The starting design is an antibody Fv modelled against a putative SPP1-family phage head-tail adaptor from Bacillota. It sits across the target's strands, reaching a helix with VH and neighbouring loops with VL.

Target sequence: MRHNQVIYLITTTIQEDEIGNQIPVETERKVYANEFSVSSNEYYNAALSGLRPAKMFEIYSFEYQGEGKLKHNDITYRIIRTESRGEKTRLTCERVAADG

Starting design: VH: QVQLVQSGAEVKKPGASVKVSCKASGYTFANYYMHWVRQAPGQGLEWMGYIHPKYGVIKYNEKFKGKATMTSDTSASTAYMELSSLRSDDTAVYYCARDDQATNSLDYWGQGTTVTVSS VL: DIVMTQSPSTLSASVGDRVTITCKASQSINKALAWYQQKPGKAPKLLISDATNLQSGVPSRFSGSGSGTEFTLTISSLQPDDFATYFCQQDYIFPLTFGQGTKLEIK

This is the structural model for those sequences.
């Protein structure tokens, strides 16, 4: 078992403010993970599909609920590919452009 | 009202084993990681590991691998930690603590179980 | 392992004082830091998560700040109930580790 780090899986929900406007609200859920570098082969294969992976994380499969984003080290990543490996699920991620 | 109630104090001789229990109430026990933390007399806090009762995943602090065995019984809403081959330096207060993944912290703790190992 | 170092080890203060306790991590832990209060013979009680988030039911005189490697716990006006030992804890990389504690004593 090599879950030695923490990431935050991000879920977006829609809530209403006091005057009825719909606003997106992001919530985070802590999960334990292993971090992996994207290999040269994985990078080139993803690039052929127009993707630019930056990080890979492995989490317990039961923790993944289809989230589209995660946060690690205050950096937000979009989850661009998932791969189930039995009890573990590998998340391939690209960095989201900074917006603040 | 989340509550974690631990088993009572234990006095053991070197070489014995002890099994500490932590009974949960006020929440769905199976859905939350449970951690174990120890505090030797006059010392700070030391993380021992976690268990997820529903899925049975376990992680030990490497220092306690082979010393501690964590289990749970979801039908009894109870987590257990067994310490084997006790030594005098295993004398400590042992806590269970719930991991709230939404608040990212150990938000509720048991009252502690004192284990004393003396020859 | 990430070493968490608290200062001071012991702090003497009077009711009404503003008290600051610091916690330094041996490497960046971003905001993955919790603060706990522990009274003699009792379990730790969570005060603050993610460096700054006050736990429900904790008095507003408690606040946390910091990011990266340096963090502070502040009590804005010390009350008699606040004399205790305080621990920081990182939840960034396993094994989870705690500071050695700061004992807050009545002067």
């Amino acid at each position: 078992m090599r879950h030695n780090q923490v990431i935050y899986l991000i879920t977006t929900t829609i809530q209403e403010d006091e005057i009825g406007n719909q606003i997106p609200v992001e919530t985070e859920r802590k999960v334990y993970a292993n971090e992996f570098s994207v290999s040269s082969n994985e990078y080139y294969n993803a690039a052929l599909s127009g993707l630019r992976p930056a990080k890979m994380f492995e989490i317990y499969s039961f923790e993944y609920q289809g989230e589209g984003k995660l946060k690690h080290n205050d950096i937000t990543y979009r989850i661009i590919r998932t791969e189930s490996r039995g009890e573990k699920t590998r998340l391939t991620c690209e960095r989201v452009a900074a917006d603040g | 009202q989340v509550q974690l109630v631990q088993s009572g104090a234990e006095v053991k001789k070197p070489g014995a084993s002890v099994k500490v229990s932590c009974k949960a109430s006020g929440y769905t026990f199976a859905n939350y990681y449970m951690h174990w933390v120890r505090q030797a007399p006059g010392q700070g806090l030391e993380w021992m590991g976690y268990i997820h009762p529903k899925y049975g995943v376990i992680k030990y602090n490497e220092k306690f691998k082979g010393k501690a065995t964590m289990t749970s019984d979801t039908s009894a809403s109870t987590a257990y930690m067994e310490l084997s081959s006790l030594r005098s330096d295993d004398t400590a207060v042992y806590y269970c603590a719930r991991d709230d993944q939404a608040t990212n912290s150990l938000d509720y703790w048991g009252q502690g179980t004192t284990v004393t190992v003396s020859s | 392992d990430i070493v968490m170092t608290q200062s001071p080890s012991t702090l003497s203060a009077s009711v009404g004082d503003r008290v600051t306790i610091t916690c330094k991590a041996s490497q960046s832990i971003n905001k993955a830091l919790a603060w706990y209060q522990q009274k003699p013979g009792k379990a730790p009680k969570l005060l603050i998560s993610d460096a700054t988030n006050l736990q429900s039911g904790v008095p507003s005189r408690f606040s946390g700040s910091g990011s990266g490697t340096e963090f502070t716990l502040t009590i804005s006006s010390l009350q008699p109930d606040d004399f205790a030992t305080y621990f920081c804890q990182q939840d960034y990389i396993f094994p989870l580790t705690f500071g050695q504690g700061t004992k807050l004593e009545i002067k």

Numbering is sequential along each chain. Binder residues carry the prefix VH or VL, and unprefixed residues belong to the target. All structures are predicted, and every effect on binding is a computed judgement of the modelled interface, not a measurement.

The interface centres on K30 and Y32. K30 forms salt bridges with VH D99 and VL D91 and pairs its backbone with that of VH Q101. Y32 lies against VH Y33, VH Y50 and VL F94 and hydrogen bonds to VH H35 and VH D99. In the helix, F62 is covered by VH H52, VH Y55 and VH V57, while E63 accepts hydrogen bonds from VH Y33 and VH Q101. In the loops, VL F94 meets N4, and VL N30 and VL Y92 meet N73.

## Mutant 1: VH A102Y, VL D91W

Together, VH A102Y and VL D91W come out ahead of the starting design in the prediction. VL W91 gives up the aspartate's salt bridge with K30 and rests against Y32. VH Y102 only grazes Y8 and E28, much as the alanine grazed E28, and several hydrogen bonds rearrange elsewhere. Aromatic packing may repay the lost charge pair, but this mutant cannot apportion credit between the substitutions. It becomes the working design.

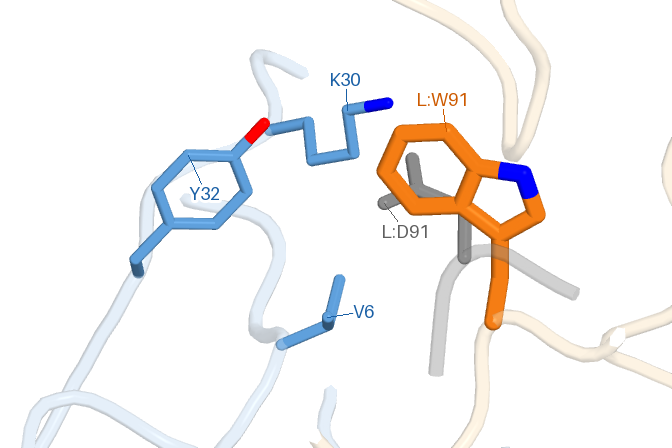
VL D91W beside V6, K30 and Y32, with the old side chain in gray, the new one in orange and target residues in blue. Each close-up shows one of several predicted models, with close polar atoms joined by dashes; the text follows the consensus of the predictions, so the two can differ.

## Mutant 2: VH Y33D, VL Y92H

The pair VH Y33D and VL Y92H falls far behind the working design, and the Fv cannot be placed reliably. VH Y33 had bridged Y32 and E63, while VL Y92 lay against N73 and hydrogen bonded to it. An aspartate removes the ring and could repel E63, although either substitution may be responsible. Neither is kept.

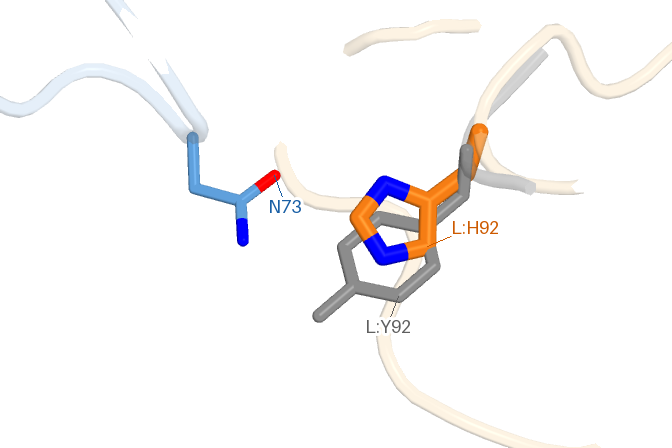
VL Y92H with target residue N73.

## Mutant 3: VH D99P, VL Y92D, VL F94I

Combining VH D99P, VL Y92D and VL F94I puts the mutant far behind, with no dependable model of the complex. Proline cannot reproduce the bonds from VH D99 to K30 and Y32, and the VL substitutions remove rings that lay against N73, N4 and Y32. Their separate costs are unknown, and all three are dropped.

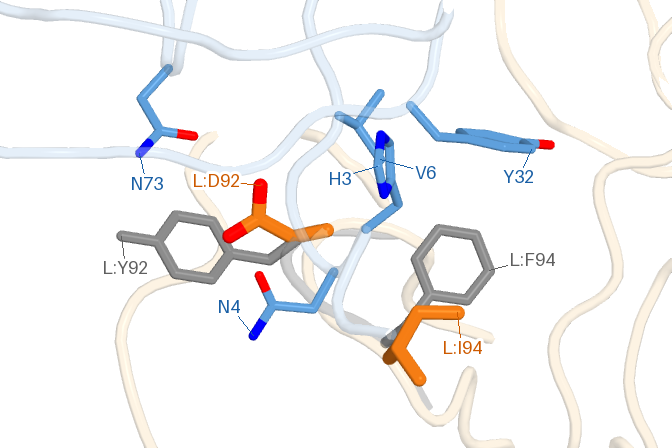
VL F94I and VL Y92D laid onto the earlier design's pose, with H3, N4, V6, Y32 and N73.

## Mutant 4: VL W91V

VL W91V comes out about level with the working design. Valine loses the packing against Y32 and only brushes V6. Some peripheral contacts also go, while VH Y50 regains its hydrogen bond to Y60 and VH Q101 bonds to E63 and the K30 backbone. The large ring thus appears dispensable here, though the working design retains it.

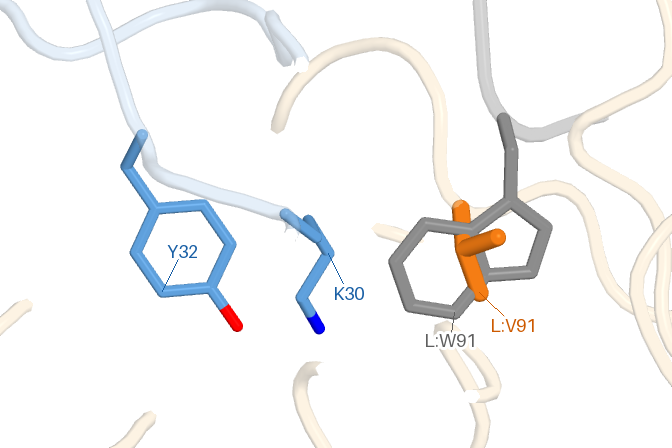
VL W91V near K30 and Y32.

## Mutant 5: VH Y33N, VH Q101Y

With VH Y33N and VH Q101Y, the design drops far behind in the prediction and has no trustworthy pose. Asparagine is probably too short to span Y32 and E63 as VH Y33 does, and a tyrosine may fit poorly where VH Q101 runs alongside K30. The two effects cannot be separated, and the pair is discarded.

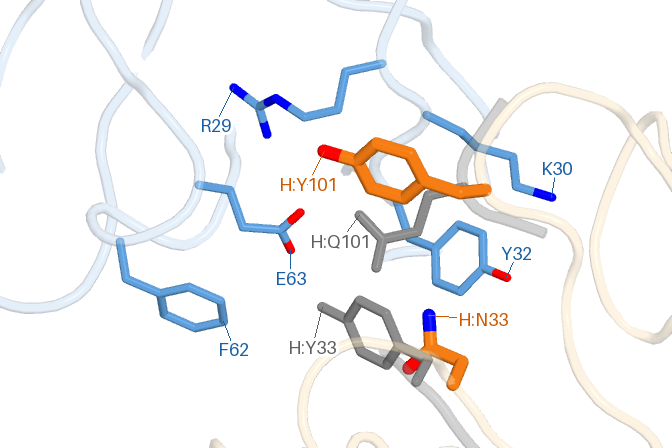
VH Q101Y and VH Y33N with R29, K30, Y32, F62 and E63.

## Mutant 6: VH Q101N

VH Q101N comes out behind and is not kept. Asparagine, one methylene shorter, preserves the backbone hydrogen bond with K30, and VH Y102 gains contact with R29. These contacts do not explain the setback.

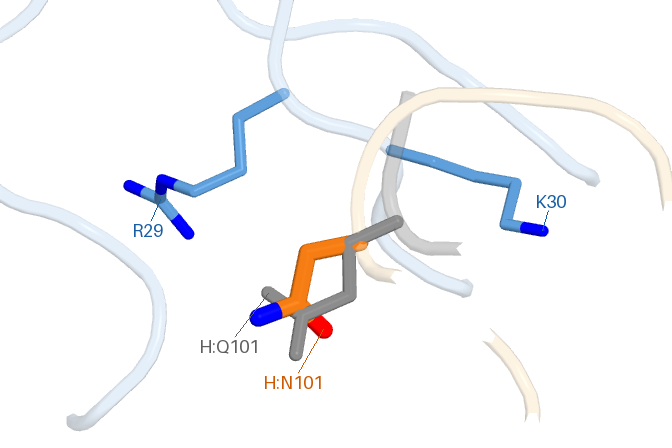
VH Q101N alongside R29 and K30.

## Mutant 7: VL F94L

The prediction places VL F94L ahead, and it joins the working design. Like phenylalanine, leucine bonds to N4 through its backbone and nestles against N4 and Y32. Elsewhere, VH Q101 gains hydrogen bonds to E63 and the K30 backbone and VH Y102 meets R29, while VH H35 and VL N30 each lose a hydrogen bond. The smaller hydrophobic side chain may let the Fv settle more favorably.

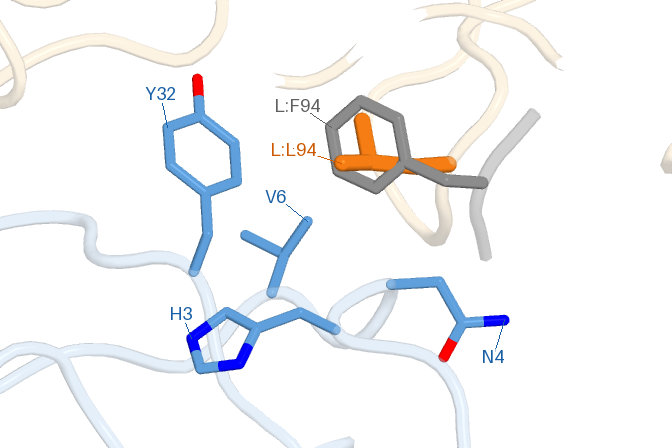
VL F94L among H3, N4, V6 and Y32.

## Mutant 8: VL W91D

Restoring the original aspartate with VL W91D leaves the mutant behind the working design. The tryptophan now lies against K30; aspartate keeps that contact and adds a salt bridge. Since K30 already has a partner in VH D99, a second carboxylate may not repay the cost of shedding its water. VL W91 stays.

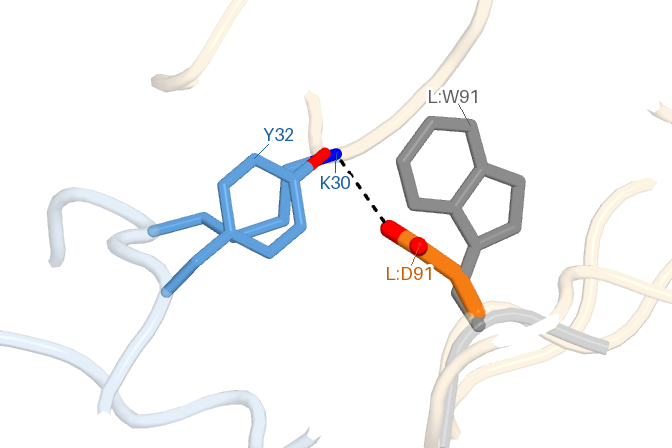
VL W91D next to K30 and Y32.

## Mutant 9: VH Y33L, VH N104E

VH Y33L with VH N104E finishes far behind, and its placement on the target is unresolved. Leucine cannot supply the tyrosine's hydrogen bond to E63. Glutamate replaces a neutral residue that touched Y8 and K30, possibly bringing negative charge too near E28. Either could contribute, and neither is carried forward.

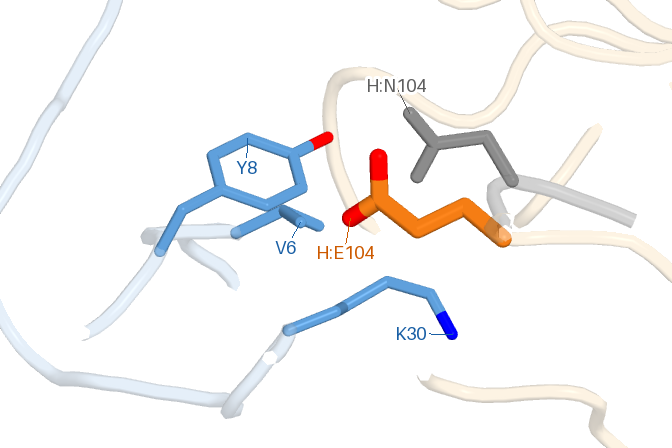
VH N104E laid onto the earlier design's pose, with V6, Y8 and K30.

## Mutant 10: VH Q101P, VH Y102R, VL W91D

The combination of VH Q101P, VH Y102R and VL W91D comes out far behind and is set aside. It removes the glutamine's side-chain bonds to K30 and E63, the tyrosine that lay on E28 and R29, and the tryptophan beside K30. No reliable pose shows what takes their place.

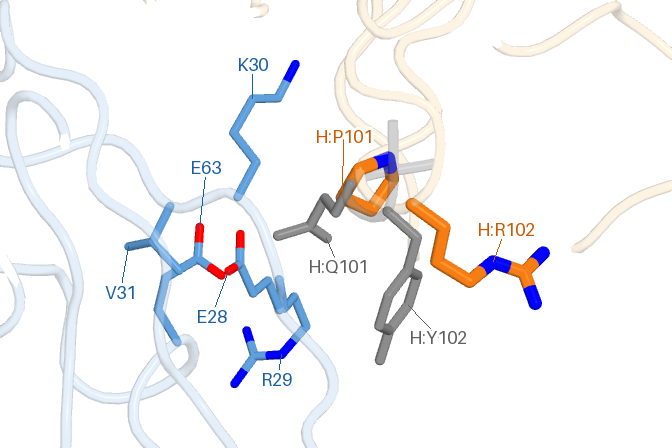
VH Q101P and VH Y102R with E28, R29, K30, V31 and E63.

## Mutant 11: VH Q101P, VH Y102R

On their own, VH Q101P and VH Y102R run about even with the working design, which is unchanged. Proline loses the side-chain bonds but keeps the backbone pairing with K30, and arginine only skims Y8 and E28. New backbone hydrogen bonds from VH D100 to K30 and VH N104 to Y8 may compensate. Mutant 10 differs only by VL W91D, so that aspartate is very costly in this background.

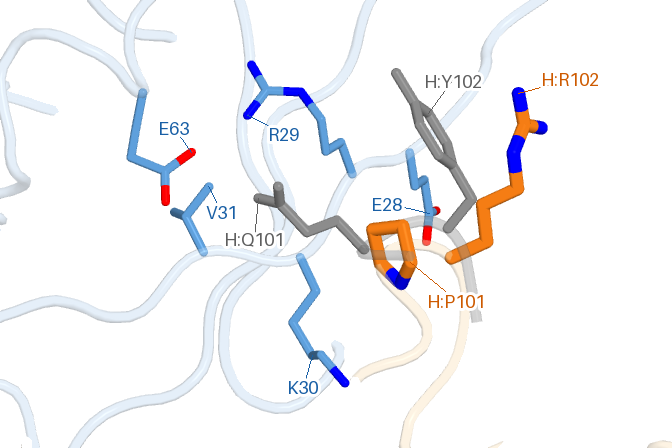
VH Q101P and VH Y102R beside target residues E28 to V31 and E63.

## Mutant 12: VH N104K, VL A32N, VL W91D

VH N104K, VL A32N and VL W91D together leave the prediction essentially unchanged. The lysine stays against Y8, loses the asparagine's hydrogen bond to it and forms a salt bridge with E28, but also approaches the like-charged K71. VL N32 hydrogen bonds to Y8, where alanine had no steady contact, and VL D91 pairs with K30. The other two substitutions appear jointly to offset the aspartate's cost in mutant 8. The set is not adopted.

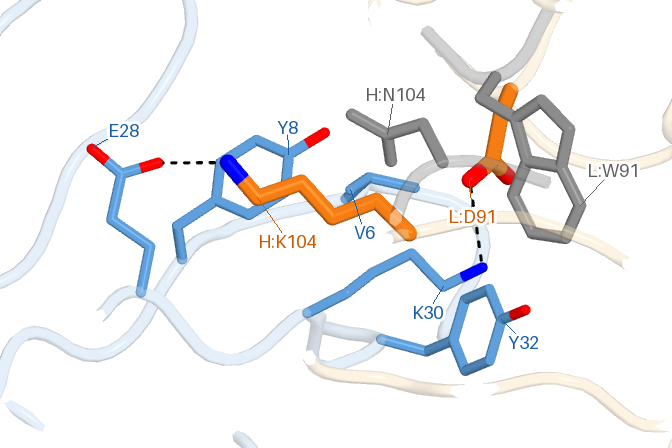
VH N104K and VL W91D with V6, Y8, E28, K30 and Y32.

## Mutant 13: VH Y33H, VL L94Q

Pairing VH Y33H with VL L94Q sends the design far behind. Histidine still touches Y32 but loses the hydrogen bond to E63, which also loses its bond from VH Q101. VL Q94 keeps its contacts with N4 but leaves Y32 for M1. Both the loosened hold on E63 and the loss of hydrophobic cover on Y32 are plausible causes. Neither substitution is retained.

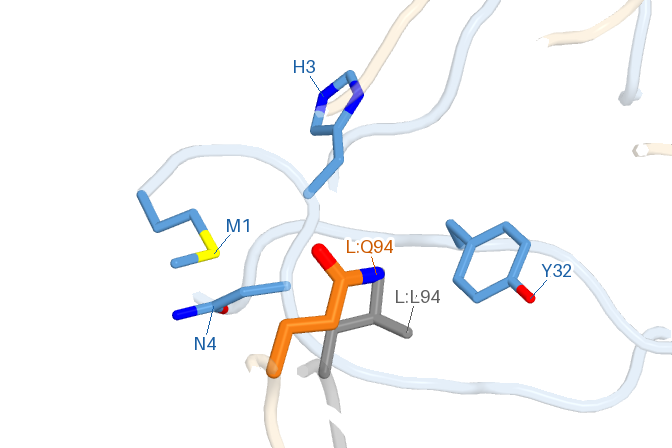
VL L94Q among M1, H3, N4 and Y32.

## Mutant 14: VH Q101K

VH Q101K is roughly tied with the working design and is not taken up. Lysine preserves the backbone pairing with K30 but loses both of the glutamine's side-chain hydrogen bonds. As in mutant 11, VH D100 and VH N104 gain backbone bonds to the target, suggesting that the loop can make up for this loss.

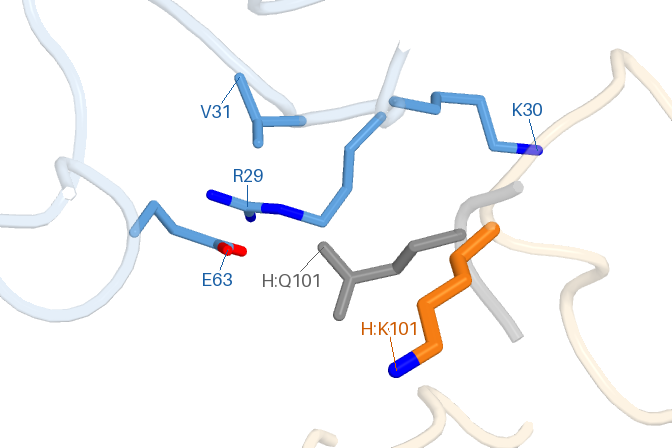
VH Q101K near R29, K30, V31 and E63.

## Mutant 15: VH I58T, VH N104K, VL W91D

The mutant carrying VH I58T, VH N104K and VL W91D comes out ahead and becomes the working design. VH K104 keeps the packing against Y8 and K30 and trades the hydrogen bond to Y8 for a salt bridge with E28. VL D91 adds a salt bridge with K30, and VH T58 just reaches Y60, where isoleucine had no steady contact. Unlike in mutant 12, the lysine is not close to K71, which may let the two charge pairs pay off. The two mutants differ at both VH 58 and VL 32, however, so no single substitution can be credited.

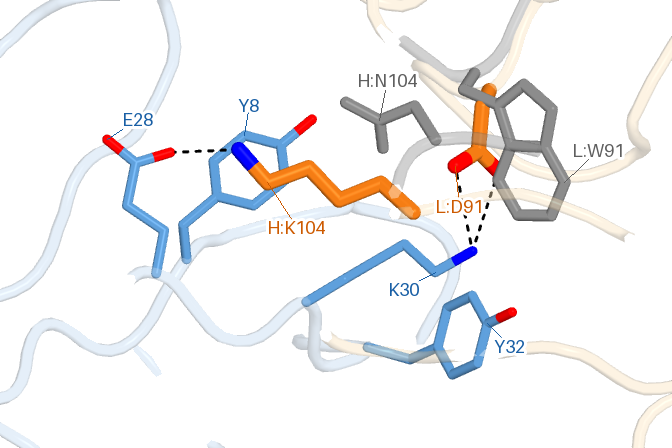
VH N104K and VL W91D beside Y8, E28, K30 and Y32.

## Mutant 16: VH Q101Y

By itself, VH Q101Y lands far behind in the prediction and is dropped. Tyrosine keeps the contact with R29 and the backbone pairing with K30, but loses the glutamine's other contacts with K30 and its bond to E63. VH K104 and VL D91 also stop packing against K30, and the former sits near K71. Because lysine was tolerated at VH 101 without the side-chain bonds, disturbance by the bulky ring is the likelier explanation.

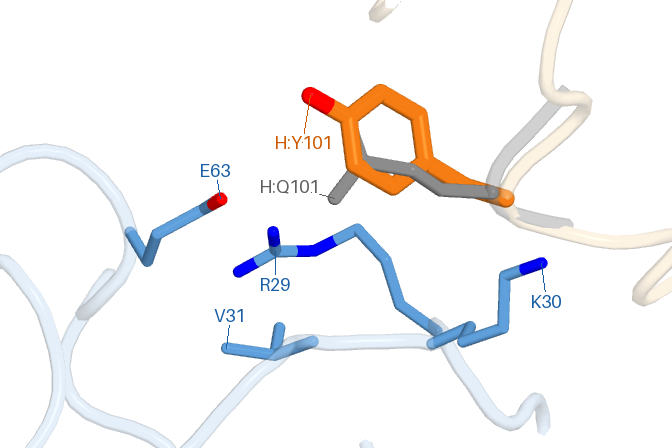
VH Q101Y with R29, K30, V31 and E63.

## Mutant 17: VH Y50F, VL N30S, VL P95I

Introducing VH Y50F, VL N30S and VL P95I moves the design neither clearly ahead nor behind, and none is kept. Phenylalanine stays against Y32 without the hydrogen bond to Y60. Serine exchanges packing against N73 and D74 for a hydrogen bond to D74, and isoleucine retains little of the proline's contact with M1. These contacts seem adjustable, though opposing effects could cancel.

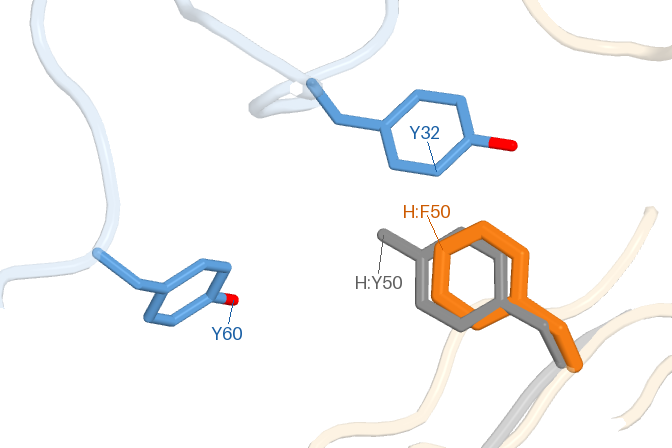
VH Y50F beside Y32 and Y60.

## The final design

Mutant 15 is the best of the series and comes out far ahead of the starting design in the prediction, with a confidently modelled interface. It carries VH I58T, VH A102Y, VH N104K and VL F94L, while VL 91 is again the original aspartate.

Final design: VH: QVQLVQSGAEVKKPGASVKVSCKASGYTFANYYMHWVRQAPGQGLEWMGYIHPKYGVTKYNEKFKGKATMTSDTSASTAYMELSSLRSDDTAVYYCARDDQYTKSLDYWGQGTTVTVSS VL: DIVMTQSPSTLSASVGDRVTITCKASQSINKALAWYQQKPGKAPKLLISDATNLQSGVPSRFSGSGSGTEFTLTISSLQPDDFATYFCQQDYILPLTFGQGTKLEIK

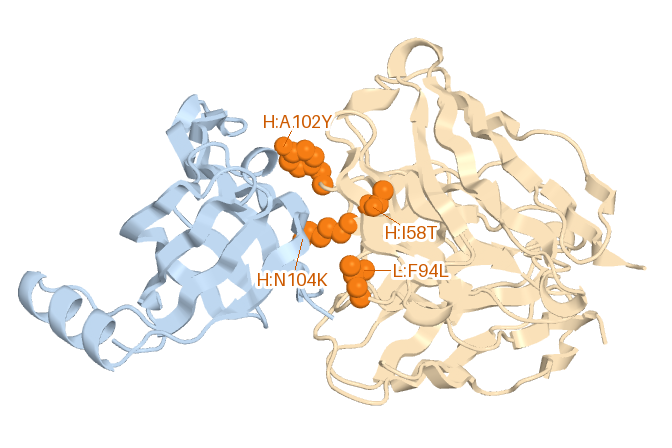
The whole final complex, with the target in pale blue, the binder in pale orange and side chains that differ from the start as orange spheres.

The predictions favor a binder that surrounds Y32 with aromatic and hydrophobic side chains and matches the charges of K30 and E28. Tyrosine at VH 33 serves both Y32 and E63, and every mutant replacing it falls far behind, although each has a second substitution. Leucine is preferred to phenylalanine at VL 94, and a ring without the hydroxyl appears sufficient at VH 50. The favored designs also keep VH D99 on K30 and Y32 and VL Y92 on N73, neither varied alone, along with the untested VH cluster over F62.

Along the strand, VH 101 pairs with the K30 backbone and accepts glutamine, lysine or, beside VH R102, proline. The best predicted arrangement has lysine at VH 104 reaching E28 while staying clear of K71, with aspartate at VL 91 facing K30. That aspartate holds up only in combinations that include VH K104; otherwise tryptophan is favored, and valine matches it in the one comparison made. The predictions argue against tyrosine or asparagine at VH 101, against combinations that strip the packing around Y32, and against assuming that an added salt bridge helps regardless of its neighbours.